Client: The target is an amidohydrolase family protein: MAIEFSVIAPPDYLDAFVAQAPARVHHVAAQHVLNDPLYRDFFHREAGRGAEIIIDNGVFDLGEALPAEDLVAAARAVNAKEIILPDVMGDGPATIQASDEAAREIQDLSDEFRLCVVLHAATDKEWLRTYDYFASSAYVGAIALPASRKPASDELLCRTRWTATRFLENHGLVEDRITYRLLGLGRTGHLELAEQREHEWIASVDGAAPVILGAMGIPMLPDGPYEKRPTPRIENLGLIPEERFGLIRRNIDVVREAAGSTVRIPEAIR

The starting design is an 81-residue minibinder: GNFEIYKELVKNADDLEKGLEIIDRVERDNPDETAIRILKDLAIILLMILDEQEDDDSKETKTVEKLAKYAKKFLKEVEAK

Predicted starting complex, target first:
């Protein structure tokens, strides 16, 4: 089974890195859709060629989610079929409250979108309770498992999504009606994906690591070892020299191969 | 089950001597097929913890890196049997 990889690149480099390695799923920033016509047009064209577009709510980048009417407007502008609801990092109950409110507001405007929640928690007990709540909620069509960014405790399910995916499968807790996604990818995430793709129920993953590491001159090796370096945020990369483009594309290919994903090639020439 | 040893490793991931003992215990306490599965899990868990570290030179980062390498090496040795 394959996990679709959505590469995250700076808006000025979509043609270089997203168009050159087309994905069947794109994670797309709602604020950029609304404010950048070239960004919007790029992903509108990607939807037209058959890619699935998922609208990101802006919380990670902006510190707060965009209003429901703006999320719906962004989704419509690029023919997205899924919206990621607001979340609160490390806090299951707060994420439930934010997701429930946003779901109600979006559903008052339209019923055309799959709604995706992001599973956050501070403890394993909270993780289980939050998962059960979302998996039992009629409005939830997708659940995203974030990469662990800051451990709150020594607990497993909220600490690493790798153990969380194993737990769900081993206990028969995966729901057929729910689409599952991995949100974010670490610098060794290609090693994680090689194991995660054994789960037949994980649809996609997104990440900027191949672009960031390649811009810094760092290869993602298929087998490790790897070299750890400070990682700038993607918006702080500045100009990416053309001599780094080859490495960035190789890093993207390493992740795609690990995920088992297939590049869409409509009429491939042999 | 396997969650107890995963929790124990996460709790001790900054202690090289304890971490190595936990990894060694996996083969000692489990049949080969189960040991292989647990070692794969431990290696991935340690790599994800390593990805979370902000300071490449901290004792914690260096310890987790050593444990991850050891788990991968030990996994290859068990698989070669």
């Amino acid at each position: 089974m394959a996990i679709e990889f959505s590469v995250i690149a700076p808006p000025d480099y979509l043609d270089a890195f997203v168009a050159q390695a087309p994905a069947r799923v794109h994670h797309v920033a709602a604020q950029h859709v609304l404010n950048d016509p070239l960004y919007r047009d790029f992903f509108h064209r990607e939807a037209g060629r058959g890619a699935e577009i998922i609208i990101d709510n802006g919380v990670f980048d902006l510190g707060e989610a965009l209003p429901a009417e703006d999320l719906v407007a962004a989704a419509r502008a690029v023919n997205a079929k899924e919206i990621i609801l607001p979340d609160v990092m490390g806090d299951g109950p707060a994420t439930i409250q934010a997701s429930d409110e946003a779901a109600r507001e979006i559903q008052d405007l339209s019923d055309e979108f799959r709604l995706c929640v992001v599973l956050h928690a501070a403890t394993d007990k909270e993780w289980l309770r939050t998962y059960d709540y979302f998996a039992s909620s009629a409005y939830v069509g997708a659940i995203a498992l974030p990469a662990s960014r800051k451990p709150a405790s020594d607990e497993l399910l909220c600490r690493t999504r790798w153990t969380a995916t194993r737990f769900l499968e081993n206990h028969g807790l995966v729901e057929d009606r729910i689409t599952y996604r991995l949100l974010g990818l670490g610098r060794t995430g290609h090693l994680e994906l090689a194991e995660q793709r054994e789960h037949e129920w994980i649809a996609s993953v997104d990440g900027a690591a191949p672009v960031i590491l390649g811009a810094m001159g760092i290869p993602m090796l298929p087998d490790g070892p790897y070299e750890k370096r400070p990682t700038p945020r993607i918006e702080n990369l500045g100009l990416i020299p053309e001599e780094r483009f080859g490495l960035i594309r190789r890093n993207i290919d390493v992740v795609r191969e690990a995920a088992g994903s297939t590049v869409r090639i409509p009429e491939a020439i042999r | 089950g396997n969650f107890e040893i995963y929790k124990e490793l996460v709790k001790n991931a900054d202690d090289l001597e304890k971490g190595l003992e936990i990894i060694d215990r996996v083969e000692r306490d489990n049949p080969d097929e189960t040991a292989i599965r647990i070692l794969k899990d431990l290696a991935i868990i340690l790599l994800m913890i390593l990805d979370e570290q902000e300071d490449d030179d901290s004792k914690e980062t260096k310890t987790v890196e050593k444990l991850a390498k050891y788990a991968k090496k030990f996994l290859k040795e068990v698989e070669a049997k």

How does it sit?

Consultant: Every structure and binding effect here is computed, not measured. The binder's helix 1 lies against the target loop around Leu156, while helix 3 runs across target Trp162, Glu192 and Arg187. The binder loop that follows reaches target Lys228. Throughout, numbers up to 81 refer to the binder and higher ones to the target.

Client: What does F3W+L50F+K72Q do?

Consultant: Predicted affinity is much higher, making this the current lead. Trp3 keeps phenylalanine's contacts with Leu156 and Phe167 and adds Leu157 and Thr163. Phe50 rests on Thr188 and Lys228, which leucine only grazed or missed. Gln72 gives up a hydrogen bond to the Asp223 backbone. The larger aromatics probably bury more surface, though no mutation is isolated.

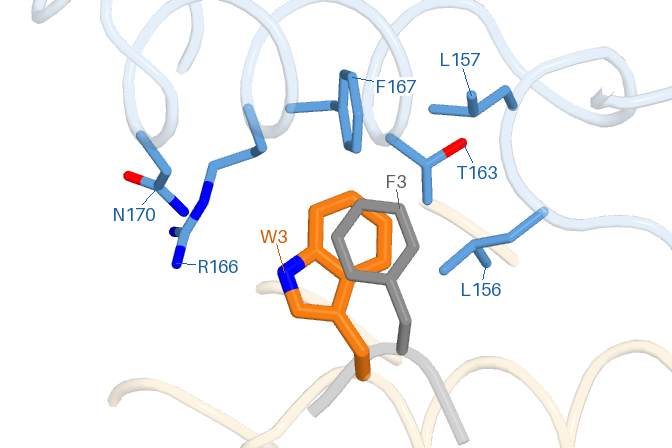
F3W beside target Leu156 and Phe167, with the old side chain gray, the new one orange and target residues blue. Dashes in these pictures mark polar contacts in a single prediction; the text goes by what most predictions agree on, which may be fewer bonds.

Client: And V10D+D56E on that lead?

Consultant: It is a far poorer predicted binder, with no reliable placement. In the lead, Val10 touches Asp154 and Arg159, and Asp56 hydrogen-bonds to the Arg229 backbone. A new carboxylate beside Asp154 could be repelled, but either mutation may be responsible.

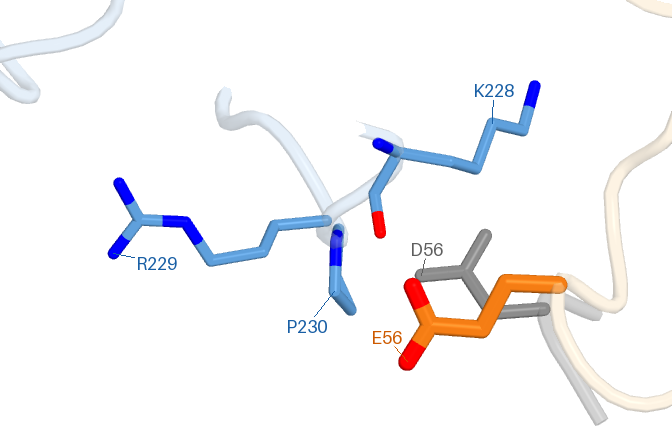
D56E near target Lys228, Arg229 and Pro230.

Client: How about L47I+I49Y?

Consultant: The modelled interface deteriorates sharply. Ile47 retains Thr188 and Leu191, but Tyr49 trades Arg159 for Lys150 and Pro151, and helix 1 changes partners. The bulky ring may disturb the fit against that target loop.

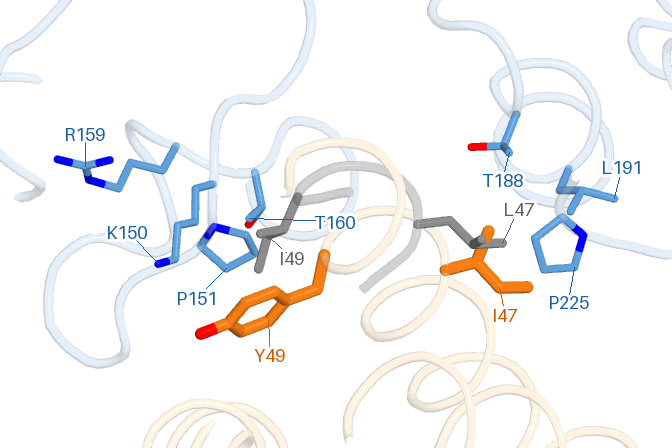
L47I+I49Y with target Lys150, Pro151, Arg159 and Leu191.

Client: What happens with R37M+L47S+D51G?

Consultant: Predicted affinity is much lower. Gly51 loses aspartate's hydrogen bonds to Thr188, and Ser47 loses Leu191, although its backbone bonds to Thr188. Met37 drops only a faint contact with Arg166, so trimming the other two side chains is the likelier cost.

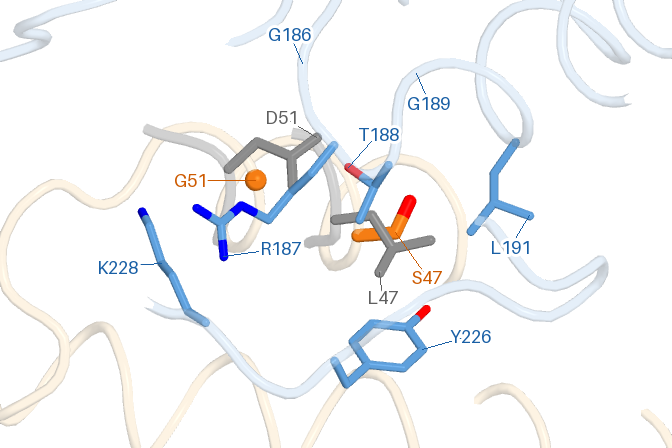
L47S+D51G around target Thr188 and Leu191.

Client: And D51H+E60D?

Consultant: This candidate is a much poorer predicted binder, and its position is uncertain. Histidine replaces the carboxylate that bonds to Thr188, while the shorter Asp60 may fall short of Glu60's salt bridge partner, Arg159.

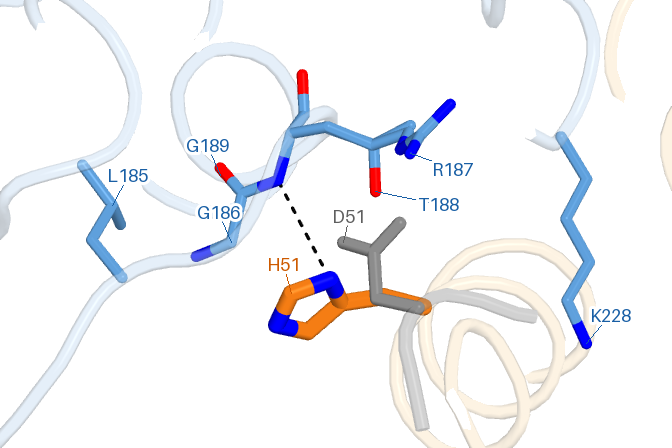
D51H by target Gly186, Arg187 and Thr188.

Client: What about Y6M+I49L+D56I?

Consultant: Predicted affinity is lower. Met6 and Leu49 still meet Leu156 and Arg159, respectively, while Ile56 adds Pro230 but loses the hydrogen bond to Arg229. Contacts also slip elsewhere, including Ile44 with Glu192, so several small losses may add up.

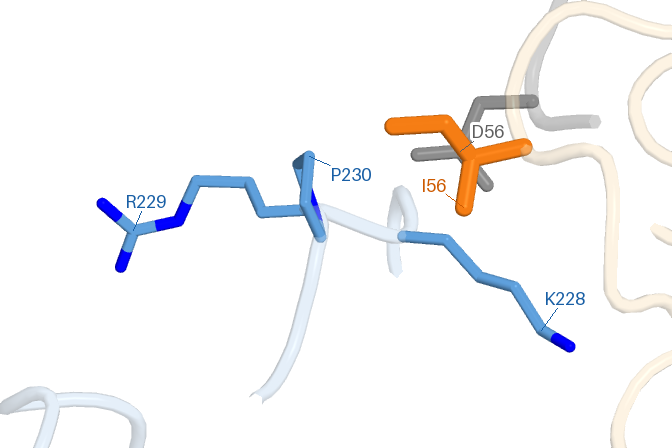
D56I alongside target Lys228, Arg229 and Pro230.

Client: How does W3N+K40N fare?

Consultant: The modelled interface deteriorates. Of tryptophan's partners, Asn3 keeps only Leu156. Asn40 hydrogen-bonds to Glu195, which lysine merely brushed, but that apparently cannot repay uncovering a hydrophobic patch.

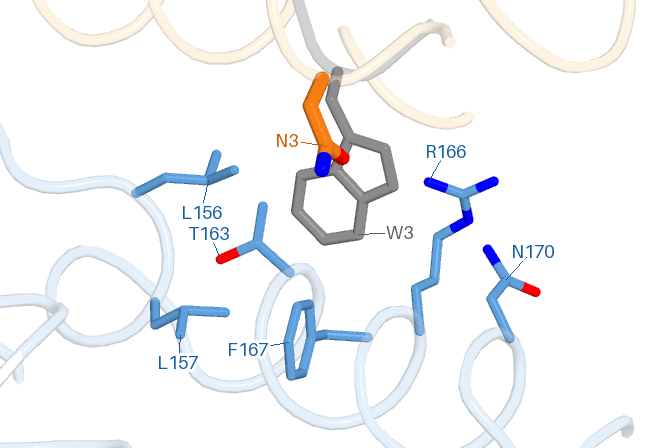
W3N facing target Leu156, Leu157 and Phe167.

Client: And M48N+E52A?

Consultant: This is a far better predicted binder and becomes the current lead. Where methionine only packed, Asn48 hydrogen-bonds to Glu192 and the backbone of Arg161 and Trp162. Ala52 surrenders a salt bridge with Arg159. An amide plausibly suits those polar groups, though removing the glutamate may also contribute.

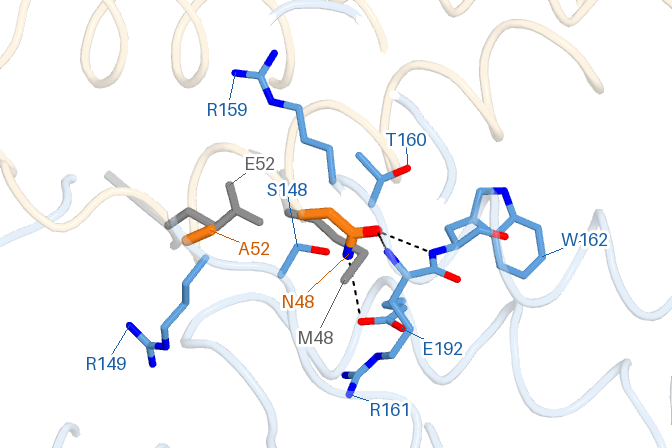
M48N+E52A among target Arg159, Arg161, Trp162 and Glu192.

Client: What does W3N+Q72H do from there?

Consultant: Predicted affinity is far lower. Asn3 again loses Leu157, Thr163 and Phe167, and His72 stays marginal, like glutamine. Asn48's bond to Glu192 also disappears. Both Asn3 candidates suffer, suggesting that the large ring matters.

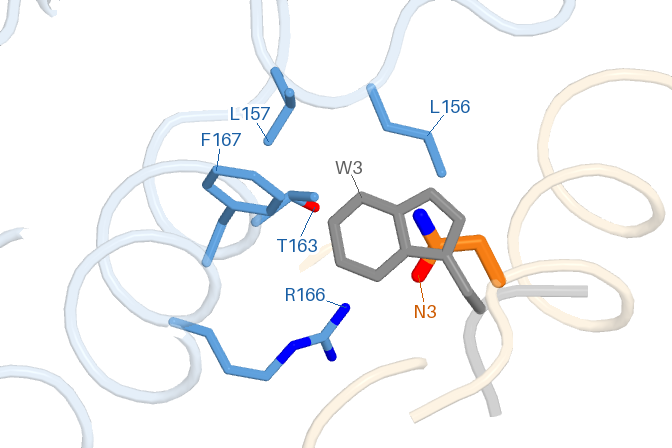
W3N near target Leu156, Thr163 and Phe167.

Client: How about K7A+F50Y?

Consultant: Predicted affinity is essentially unchanged, so the lead stays. Ala7 touches Leu156 as lysine did. Tyr50 preserves the ring's packing and adds a hydrogen bond to the Tyr226 backbone, without evident net benefit.

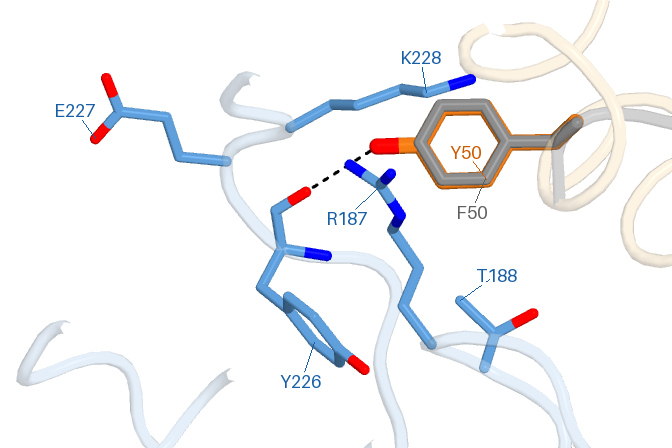
F50Y with target Arg187, Tyr226 and Lys228.

Client: And R37V+I45K?

Consultant: That gives a much poorer predicted binder, lacking a dependable docked arrangement. Valine cannot make Arg37's salt bridge to Glu195, and lysine brings a charge where Ile45 lies against Thr163. Either could be costly.

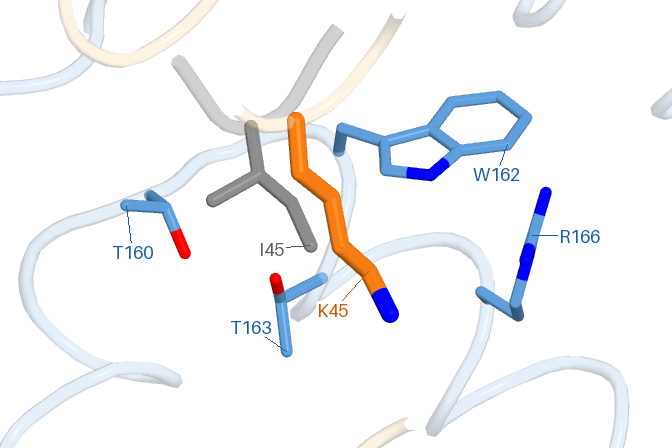
I45K beside target Trp162, Thr163 and Arg166.

Client: What about F50Y+D56P?

Consultant: The modelled interface holds about level, and neither mutation is adopted here. Tyr50 hydrogen-bonds to the backbone of Tyr226 and Lys228. Pro56 still touches Lys228 but lacks aspartate's salt bridge to it, which may therefore be dispensable.

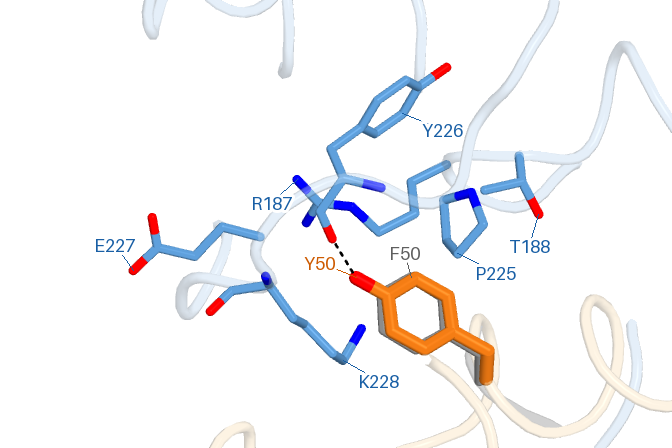
F50Y among target Pro225, Tyr226 and Lys228.

Client: What happens with I45Y+E65N?

Consultant: The modelled interface deteriorates severely. Tyr45 leaves Thr163 for Leu156 and Thr160, while Lys7 and Val10 lose Leu156. Asn65 sheds only glancing contacts, so the ring crowding helix 1 seems the likelier cause.

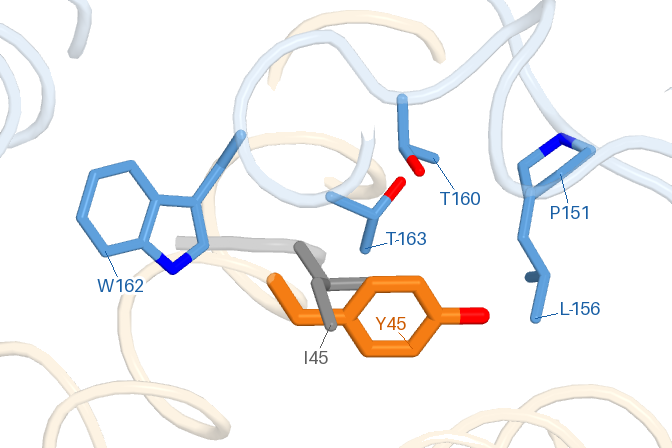
I45Y near target Leu156, Thr160 and Thr163.

Client: And K40T+D41Y?

Consultant: Predicted affinity is much lower, with no trustworthy binding geometry. Lys40 hardly reaches Glu195 in the lead, whereas Asp41 hydrogen-bonds to Trp162 and pairs with Arg166. Losing that carboxylate probably matters more.

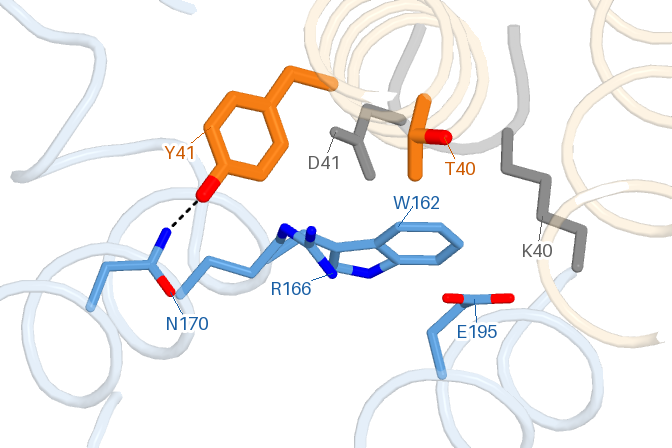
K40T+D41Y with target Trp162, Arg166 and Glu195.

Client: How does K40R+D51H+D56L fare?

Consultant: It is a far poorer predicted binder and cannot be placed with confidence. Leucine cannot form Asp56's salt bridge, and Asp51's grip on Thr188 is removed again. Every candidate replacing Asp51 does badly, though always alongside other mutations.

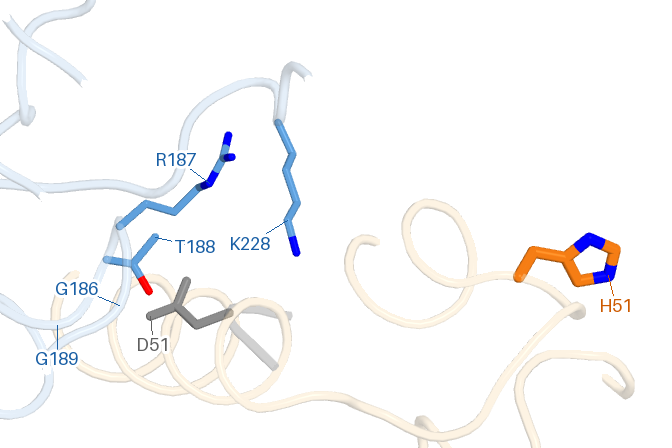
D51H, laid onto the earlier design's pose, near target Arg187 and Thr188.

Client: What about A43H+D56P?

Consultant: The modelled interface improves, making this the current lead. His43 grazes Tyr226, where alanine had no stable contact, and Pro56 rests on Lys228 without the salt bridge. Leu47 and Phe50 now pack against Tyr226, which may outweigh the lost hydrogen bonds from Asn48 to Glu192 and Phe50 to Lys228. Neither mutation can be credited alone.

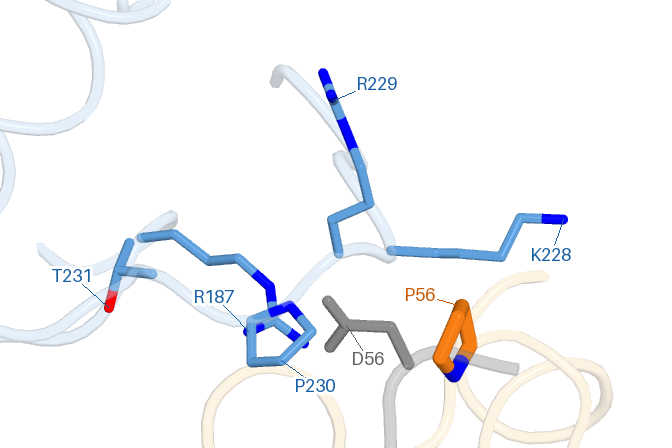
D56P beside target Lys228, Arg229 and Pro230.

Client: Which design is best overall?

Consultant: That candidate, carrying F3W+A43H+M48N+L50F+E52A+D56P+K72Q, is a far better predicted binder than the start, with a confidently modelled interface. Its sequence is: GNWEIYKELVKNADDLEKGLEIIDRVERDNPDETAIRILKDLHIILLNIFDAQEDPDSKETKTVEKLAKYAQKFLKEVEAK

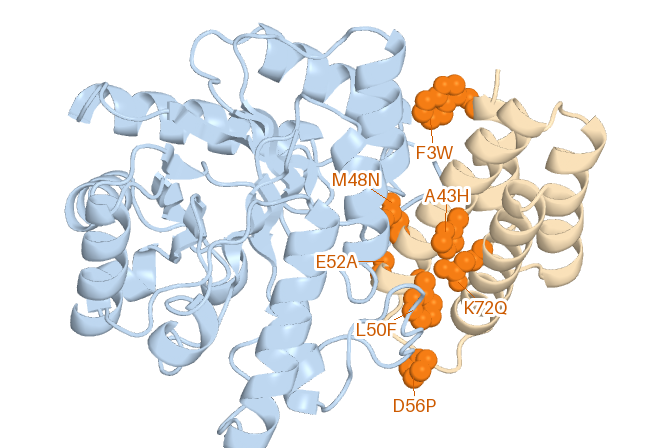
The whole final complex, with the target pale blue, the binder pale orange and side chains differing from the start as orange spheres.

Client: So what does this target want?

Consultant: The predictions favor aromatics at two sites: Trp3 on the hydrophobic Leu156 and Phe167 patch, and phenylalanine or tyrosine at 50 between Thr188 and Lys228. They also favor short polar side chains along helix 3: Asp41 for Trp162 and Arg166, Asn48 for the target backbone, accompanied by a small Ala52, and Asp51 for Thr188. Around these, Val10, Ile45, Leu47 and Ile49 supply aliphatic packing, and His43 with Pro56 goes with closer contact to Tyr226.

Because mutations come in groups, the cautions are inferences: avoid charges at 10 and 45, bulky rings at 41, 45 and 49, a small polar residue at 3, and replacing Asp51.